# Supplementary Note: Substitutions in a Nanobody Against the Twitching Motility Protein PilT

The target is the bacterial twitching motility protein PilT, shown here as a sequence that may be one domain of it.

Target sequence: MNGNRYLLDTNAIIALLRGNQQVLQQLQTSEWLGISIISQLEFLSFSGLSENDREVFDQFLERVEVIGLDPSQGDLIELAIQLRQQSRLPLPDVIIAATAMHANAALITADQELQTIQALMVVAFVP

Starting nanobody (VHH): DVQLQASGGGSVQAGGSLRLSCVASQNIGGVNYLGWYRQVPGSQRERVALIIGNLYFYAGSVEGRFTISRDNAKNSIYLQMNNLKPEDSAVYYCRAIVDSDYWGQGTQVTVSS

Predicted structure:
């Protein structure tokens, strides 16, 4: 993995914005930060989302790369298909994991099931 | 242990300015999470401004009017508040996450019309 490239899952974004020290430590050394479009959708669809949370998240989006799904991204789509076939992960988690692999980034996550994916670099945190 | 001492609050007319200060009892040069929050009685404490690493965040209601900054030589965090409005009246708390989560004691800001 070249440099310190991190992709944050939805809970890692929440943890960062609330001051989780483990996630903060990764930001100190990061050269690149990204999220999946799935995490943008998940964050913004929380029923308890406050206006302050949305405003801060919108500013966070200006500072990170948001990676979507595009039919021209055949490699990303194939990674997601393989992960879906090889695991019992929900589809959102599959897309997030495949996005991290495609972006050559470590996934920052609290999800222990994602830590079992052999080809995925994971940086774990405790929420 | 870190102690945060907030000051600089007061009474001001709408349109005025105040600068809040928060002095830490130890070096904050390596601290990557610093913030100002505010609270009115009966409401939840809300985020006003944050520094997370090299990223700066502001509540929409204060964007363009307030500026958070730090001076590591003075172990201080500041909130410059310009064009103050009555709805900015609150107790303002500084926060720093060092080895754990630390909060200042608060400083009252009162803005009259």

Both the complex structures and the verdicts on binding are computed, the verdicts coming from how well each modelled interface rates; nothing here was measured. Residues are numbered sequentially along each chain.

## Trial 1: I97L

The substitution I97L, in CDR3 of the starting design, is expected to give a much weaker binder, so the starting design stays the incumbent. I97 packs against G19 and Q21 of the target. With L97 the model no longer places the binder reliably, so no new contacts can be read. Leucine is as nonpolar as isoleucine and the same size, and the old contacts do not explain so large a drop.

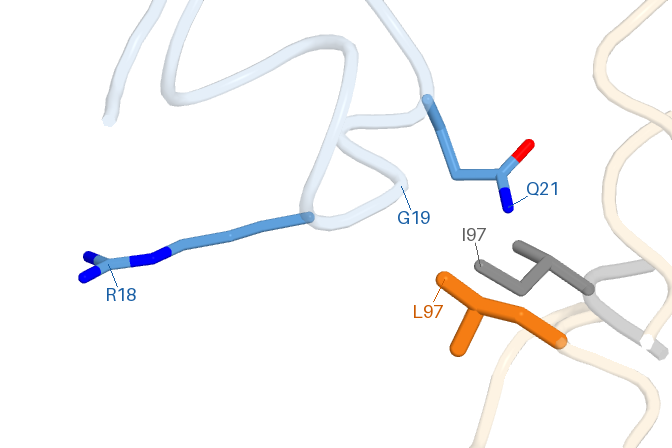
Close-up of I97L beside target residues R18, G19 and Q21, with the old side chain gray, the new one orange and the target blue. Only one of the repeated predictions is pictured each time, with dashes for its possible hydrogen bonds; the text counts only contacts that most of the models share.

## Trial 2: L50I and I97L

L50I in CDR2 is joined to I97L in CDR3, and the calculation strongly disfavors the pair; the incumbent is unchanged. In the incumbent, L50 only grazes target L17, while I97 packs on G19 and Q21. Neither new side chain has a dependable modelled position. I97L alone was predicted to be just as harmful in kind, so this result says little about L50I itself.

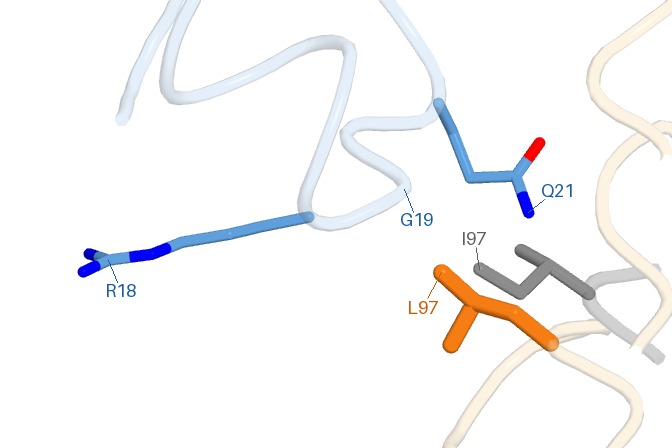
Close-up of the I97L site in the double variant, with target residues R18, G19 and Q21.

## Trial 3: L55I and F57Q

Two CDR2 substitutions, L55I and F57Q, are together expected to reduce affinity greatly, and the starting design remains the incumbent. There, L55 packs on target R63, and F57 packs on V56, Q59 and F60. The variant's predicted placement is too uncertain to yield contacts. Putting polar glutamine where phenylalanine met V56 and F60 may be part of the problem, but the two changes are not separated.

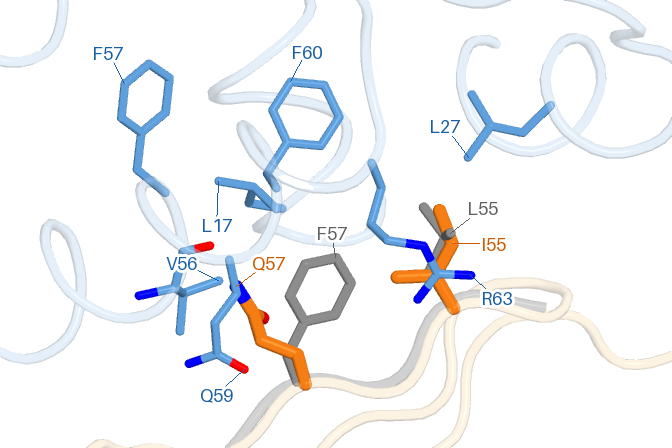
Close-up of L55I and F57Q, laid onto the earlier design's pose, near target residues L17, L27, V56, F57, Q59, F60 and R63.

## Trial 4: Y33E and F57T

Y33E in CDR1 and F57T in CDR2 make a variant that is expected to bind much more weakly than the incumbent, which is kept. Y33 hydrogen-bonds through its side chain to the backbone of target L17 and packs on L17, R18, G19 and L24; F57 covers V56, Q59 and F60. The model offers no trustworthy arrangement for the replacements. Both are smaller and lack an aromatic ring, which plausibly costs packing at both sites, though neither can be blamed alone.

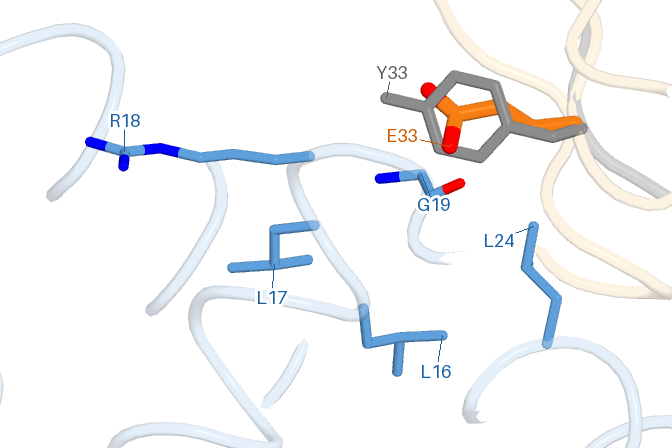
Close-up of Y33E, laid onto the earlier design's pose, with target residues L16, L17, R18, G19 and L24.

## Trial 5: Y58V and A59T

Y58V and A59T, neighbors in CDR2, are disfavored by the calculation, and the incumbent stands. The backbone of residue 58 keeps its hydrogen bond to target Q59 after the change. T59 gains hydrogen bonds to N52 and E55, where A59 made only slight contact, and binder R47 now packs on V56. On paper the interface has grown, so the contacts do not explain the predicted loss.

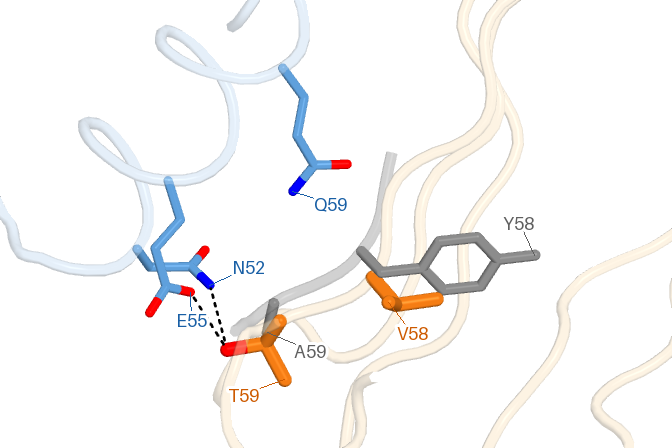
Close-up of Y58V and A59T with target residues N52, E55 and Q59.

## Trial 6: I52Y

The single CDR2 substitution I52Y is expected to reduce affinity greatly, leaving the starting design as the incumbent. I52 packs on target L16 and L17, a nonpolar match. Once tyrosine takes its place, the predicted complex loses its certainty and contacts cannot be assigned. Tyrosine is much larger and carries a polar hydroxyl, so it may simply be too big for this spot.

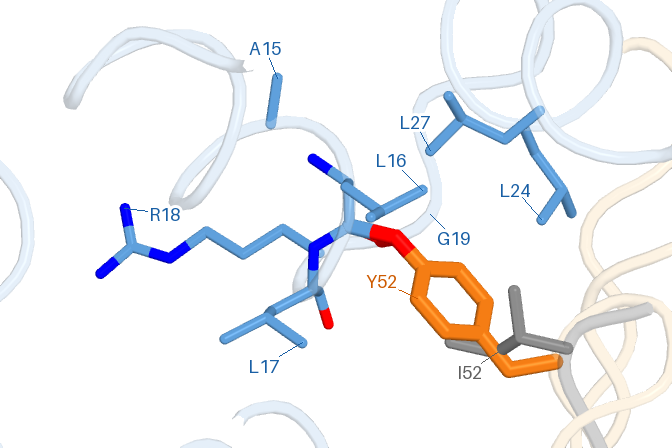
Close-up of I52Y with target residues A15, L16, L17, R18, G19, L24 and L27.

## Trial 7: Y33H and F57L

Y33H in CDR1 and F57L in CDR2 are tried together, and the result is expected to be a much weaker binder than the incumbent, which does not change. Y33 supplies the side-chain hydrogen bond to the backbone of target L17 and packing on L17, R18, G19 and L24, while F57 packs on V56, Q59 and F60. No reliable contacts emerge for H33 or L57. Histidine is smaller and more polar than tyrosine, which may weaken the packing, but the pairing leaves the share of each edit open.

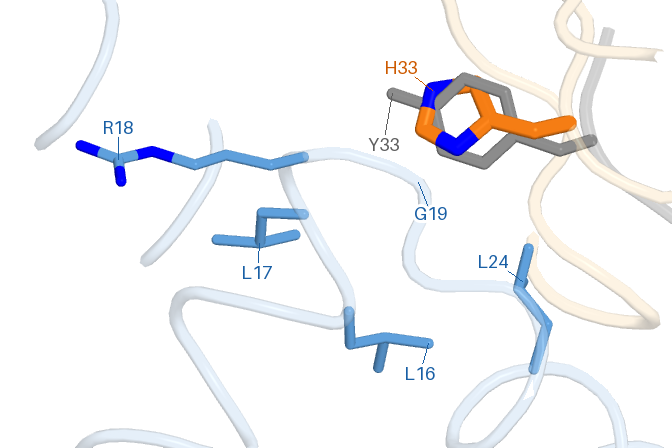
Close-up of Y33H with target residues L16, L17, R18, G19 and L24.

## Trial 8: F57Y and I97R

F57Y in CDR2 with I97R in CDR3 is disfavored by the calculation, though less severely than the variants so far at position 33; the incumbent remains. F57 packs on target V56, Q59 and F60, and I97 on G19 and Q21. The modelled binding mode is again uncertain. F57Y keeps the ring and adds a hydroxyl, whereas I97R swaps a nonpolar side chain for a long charged one; the latter is the more drastic change, but the trial cannot assign the loss.

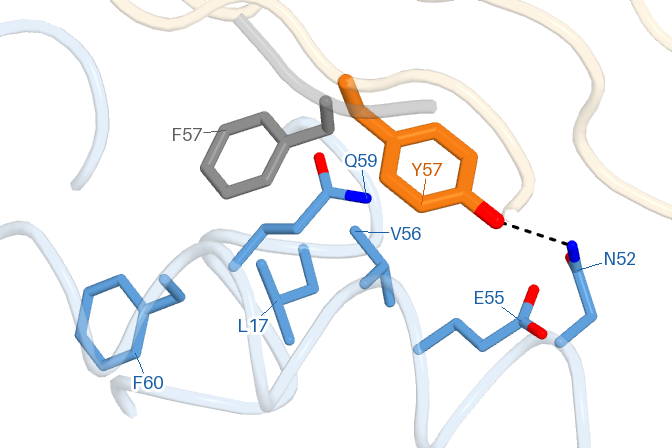
Close-up of F57Y with target residues L17, N52, E55, V56, Q59 and F60.

## Trial 9: L50Y and R95I

L50Y in CDR2 and R95I in CDR3 together are expected to be far worse for affinity, and the starting design is still the incumbent. L50 lightly touches target L17. R95 does more, its side chain hydrogen-bonding to the backbone of R18. The new complex is not modelled with confidence. Isoleucine's side chain cannot form hydrogen bonds, so losing that link may contribute, alongside any effect of the bulkier Y50.

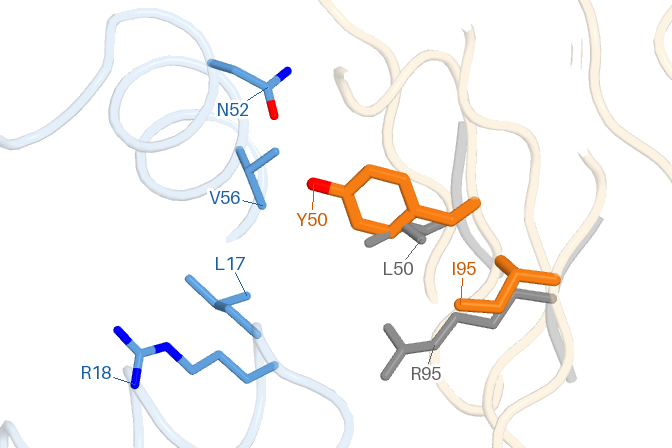
Close-up of L50Y and R95I with target residues L17, R18, N52 and V56.

## Trial 10: Y33D

Y33D, a lone CDR1 substitution, is strongly disfavored by the calculation, and the incumbent is retained. Y33 both hydrogen-bonds to the backbone of target L17 and packs on L17, R18, G19 and L24. Nothing dependable can be said about where D33 would sit. With no second edit to share the blame, the prediction points to Y33 itself: a small, charged side chain probably cannot replace the broad packing of tyrosine.

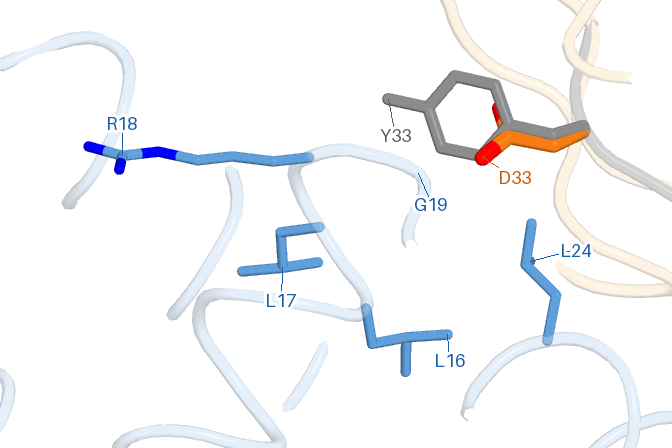
Close-up of Y33D, laid onto the earlier design's pose, with target residues L16, L17, R18, G19 and L24.

## Trial 11: N54F and F57L

N54F and F57L, both in CDR2, are together expected to give a stronger binder, and the double variant becomes the incumbent, carrying both edits forward. N54 only brushed target R63; F54 packs on S30 and L33. L57 still covers V56, Q59 and F60, as F57 did. Binder E46 now packs on N52 and R47 on V56, although R47 also lies near the like-charged R18. Packing of Y33 on L17 and the backbone hydrogen bond from Y58 to Q59 are lost. The new aromatic contact at L33 is a likely contributor, but the gain belongs to the pair.

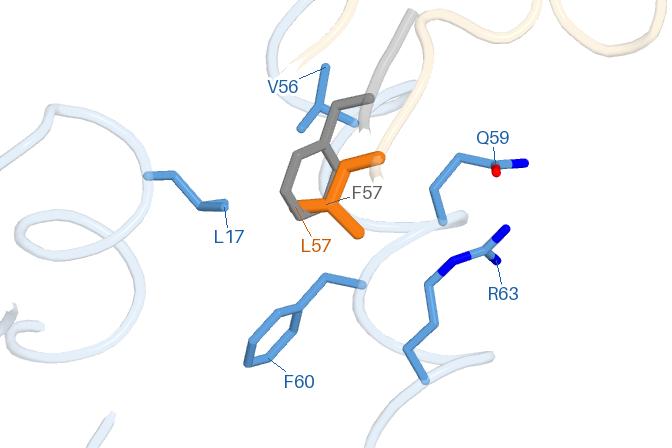
Close-up of F57L with target residues L17, V56, Q59, F60 and R63.

## Trial 12: L57K and S100L

Made on the new incumbent, L57K in CDR2 and S100L in CDR3 are expected to reduce affinity greatly, so neither is kept. L57 packs on target V56, Q59 and F60, while S100 has slight contact with Q21. The variant has no well-determined modelled interface. Lysine would bring a positive charge to a patch that includes nonpolar V56 and F60, a plausible cost, but S100L could also contribute.

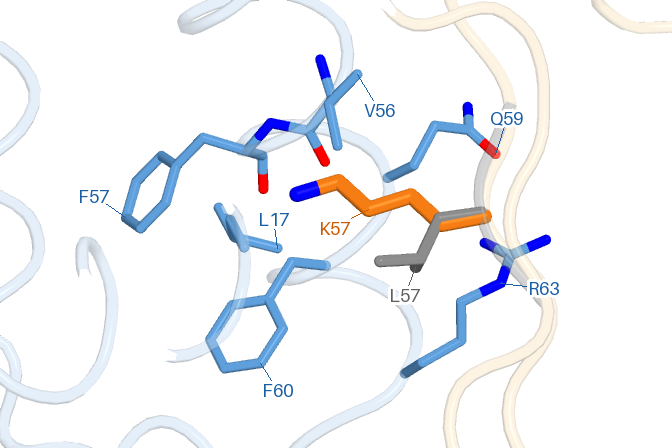
Close-up of L57K, laid onto the earlier design's pose, with target residues L17, V56, F57, Q59, F60 and R63.

## Trial 13: L55E and D101N

L55E in CDR2 and D101N in CDR3 produce a variant predicted to be a much weaker binder; the incumbent holds. L55 now packs on target L33, F60 and R63, whereas D101 has no lasting contact. The calculation gives no firm placement for either replacement. Glutamate might seem a partner for positively charged R63, yet it would also set a charge against L33 and F60, which may outweigh that attraction.

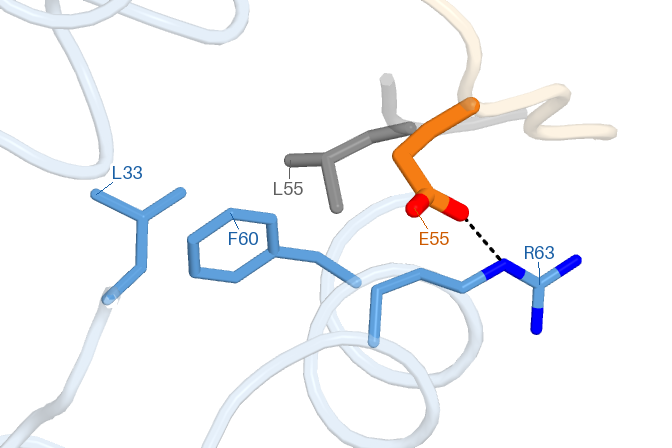
Close-up of L55E with target residues L33, F60 and R63.

## Trial 14: I97T and D99E

The CDR3 pair I97T and D99E is disfavored by the calculation, and the incumbent is kept. I97 packs on target G19, Q21 and L24; T97 loses that packing but gains a backbone hydrogen bond to Q21. E99 gives up the light touch D99 had on Q21. Elsewhere Y33 packs on L17, I52 on L24, and the V98 backbone bonds to Q21. Losing nonpolar contact at 97 may outweigh these gains, though I97L shows that being nonpolar is not sufficient there.

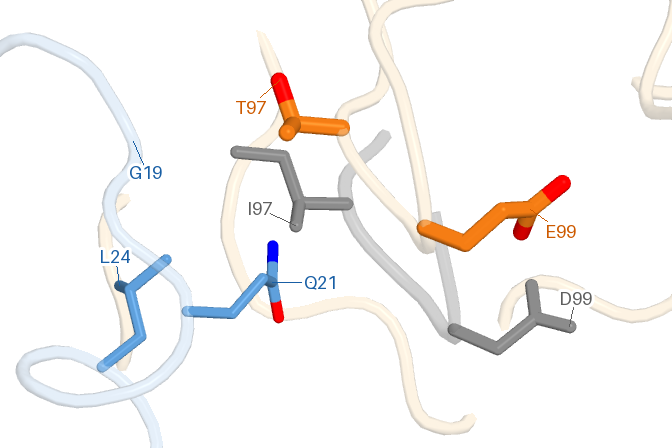
Close-up of I97T and D99E with target residues G19, Q21 and L24.

## Trial 15: F54I

F54I, a single CDR2 substitution, is expected to be a weaker binder than the incumbent, which therefore keeps F54. Phenylalanine packs on target S30 and L33; isoleucine makes no lasting contact with the target. Since nothing else is changed, the predicted loss can be tied to this position. Isoleucine is nonpolar too, so the smaller size and missing aromatic ring are the likelier reasons.

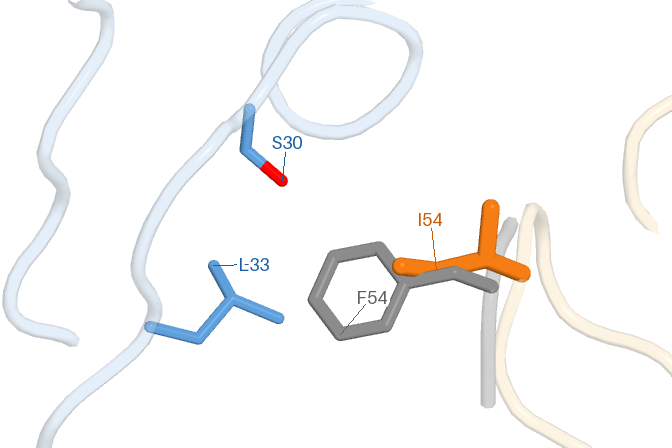
Close-up of F54I with target residues S30 and L33.

## Trial 16: F54G and S100G

F54G in CDR2 and S100G in CDR3 are together expected to reduce affinity, and the incumbent is unchanged. G54 loses the contacts with target S30 and L33, and neighboring L55 also stops packing on L33. G100 keeps the same slight contact with Q21 that S100 had. Glycine has no side chain to fill the space of phenylalanine, which probably accounts for much of the loss, though S100G is not tested apart.

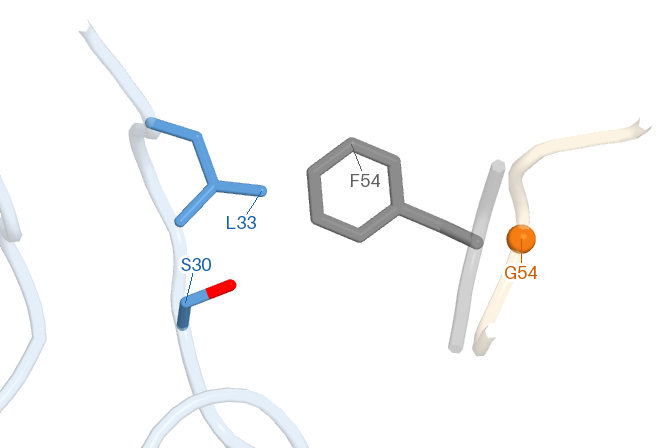
Close-up of F54G with target residues S30 and L33.

## Trial 17: Y58A

Y58A, in CDR2, is favored by the calculation and becomes the incumbent, adding to N54F and F57L. Y58 lightly touched target E55, V56 and Q59; A58 still grazes E55 and Q59. Binder S61 gains hydrogen bonds to E55 from both backbone and side chain. In exchange, L57 no longer packs on V56, the G60 backbone loses its bond to E55, and E63 loses one to Q59. The large tyrosine was contributing little contact, so trimming it may cost little and let its neighbors resettle.

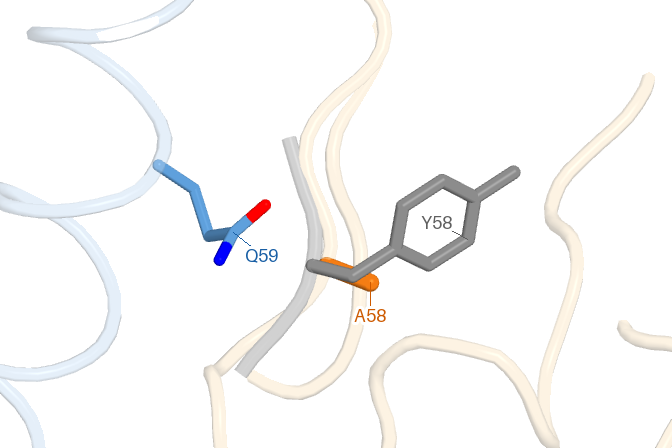
Close-up of Y58A with target residue Q59.

## Trial 18: L57F and D99Q

L57F in CDR2 with D99Q in CDR3 is expected to give a much weaker binder, and the incumbent stays. L57 packs on target Q59, F60 and R63; F57 shifts to E55, V56 and Q59. Q99 loses the slight contact with Q21. N32 gains a hydrogen bond to Q28 and the A58 backbone one to Q59, but E46 stops packing on N52, R47 loses its bond to the backbone of L17, and S61 loses its backbone bond to E55. The bulkier ring may disturb this surrounding network, though D99Q could share responsibility.

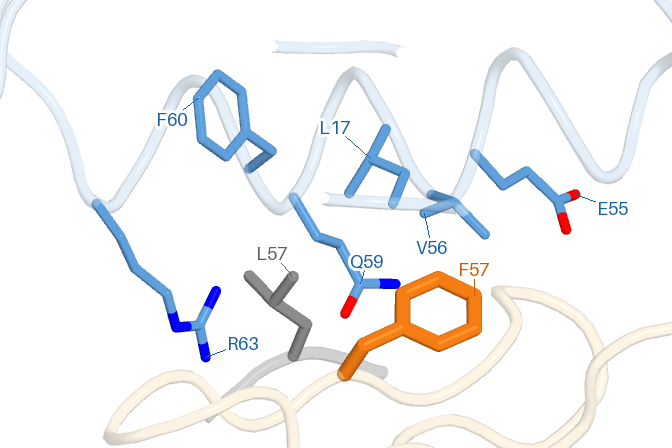
Close-up of L57F with target residues L17, E55, V56, Q59, F60 and R63.

## Trial 19: N32Q and G53L

N32Q in CDR1 and G53L in CDR2 are together expected to enhance affinity, and both join the incumbent. N32 packed on target Q28, while Q32 touches L24 and Q28 only lightly. G53 had no lasting contact; L53 packs on L27. Y33 regains packing on L17, and R47 packs on D53 instead of V56. The nonpolar match between L53 and L27 is a reasonable source of the gain, but the edits are not separated.

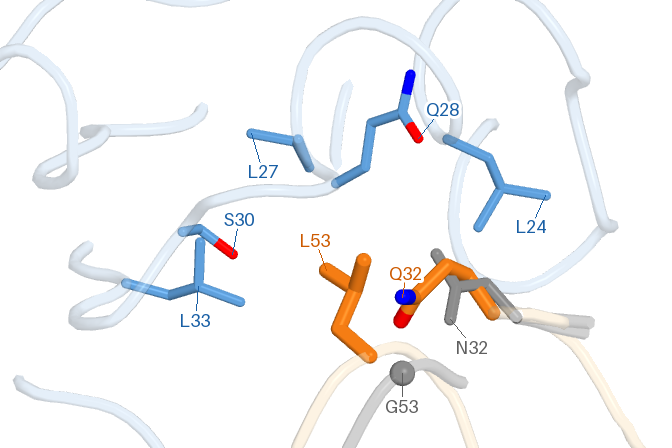
Close-up of N32Q and G53L with target residues L24, L27, Q28, S30 and L33.

The overall best design is this last one, carrying N32Q, G53L, N54F, F57L and Y58A, and it is predicted to be a far stronger binder than the starting design.

Final nanobody: DVQLQASGGGSVQAGGSLRLSCVASQNIGGVQYLGWYRQVPGSQRERVALIILFLYLAAGSVEGRFTISRDNAKNSIYLQMNNLKPEDSAVYYCRAIVDSDYWGQGTQVTVSS

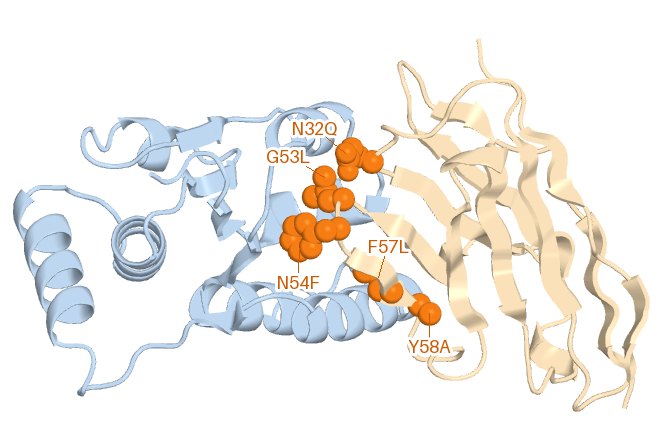
The whole final complex, with the target pale blue, the binder pale orange and the side chains that differ from the start as orange spheres.

## What this target wants from a binder

The predictions favor a nonpolar CDR2 surface against this target. Binder F54 packs on target S30, E31, W32 and L33 in the final model, and an aromatic side chain looks best there: isoleucine alone is predicted to be weaker, as is glycine in a pair. L53 reaches L27, L55 packs on F60, and I52 sits on L16 and L17, where tyrosine is strongly disfavored. At position 57, leucine belongs to the best design, and the polar or charged replacements all came in variants predicted to be weaker, always with a second edit.

In CDR1, the predictions favor keeping Y33, which combines packing with a hydrogen bond to the backbone of target L17. Aspartate alone is strongly disfavored, and glutamate and histidine fare badly in pairs. In CDR3, I97 is best left alone; even leucine is predicted to be much worse, for reasons the contacts do not show. R95, bonded to the backbone of R18, also merits keeping, though its only test included L50Y.

Around these lie polar anchors: R47 with N52 and D53, S61 with E55, and E63 with R63. They appear worth preserving, but none was tested directly. Position 58 favors small alanine in the later design, while valine beside A59T did poorly in the earlier one, so small size alone is no guarantee. Above all, the predictions advise against placing charge on the nonpolar patches and against judging a substitution by its count of new contacts.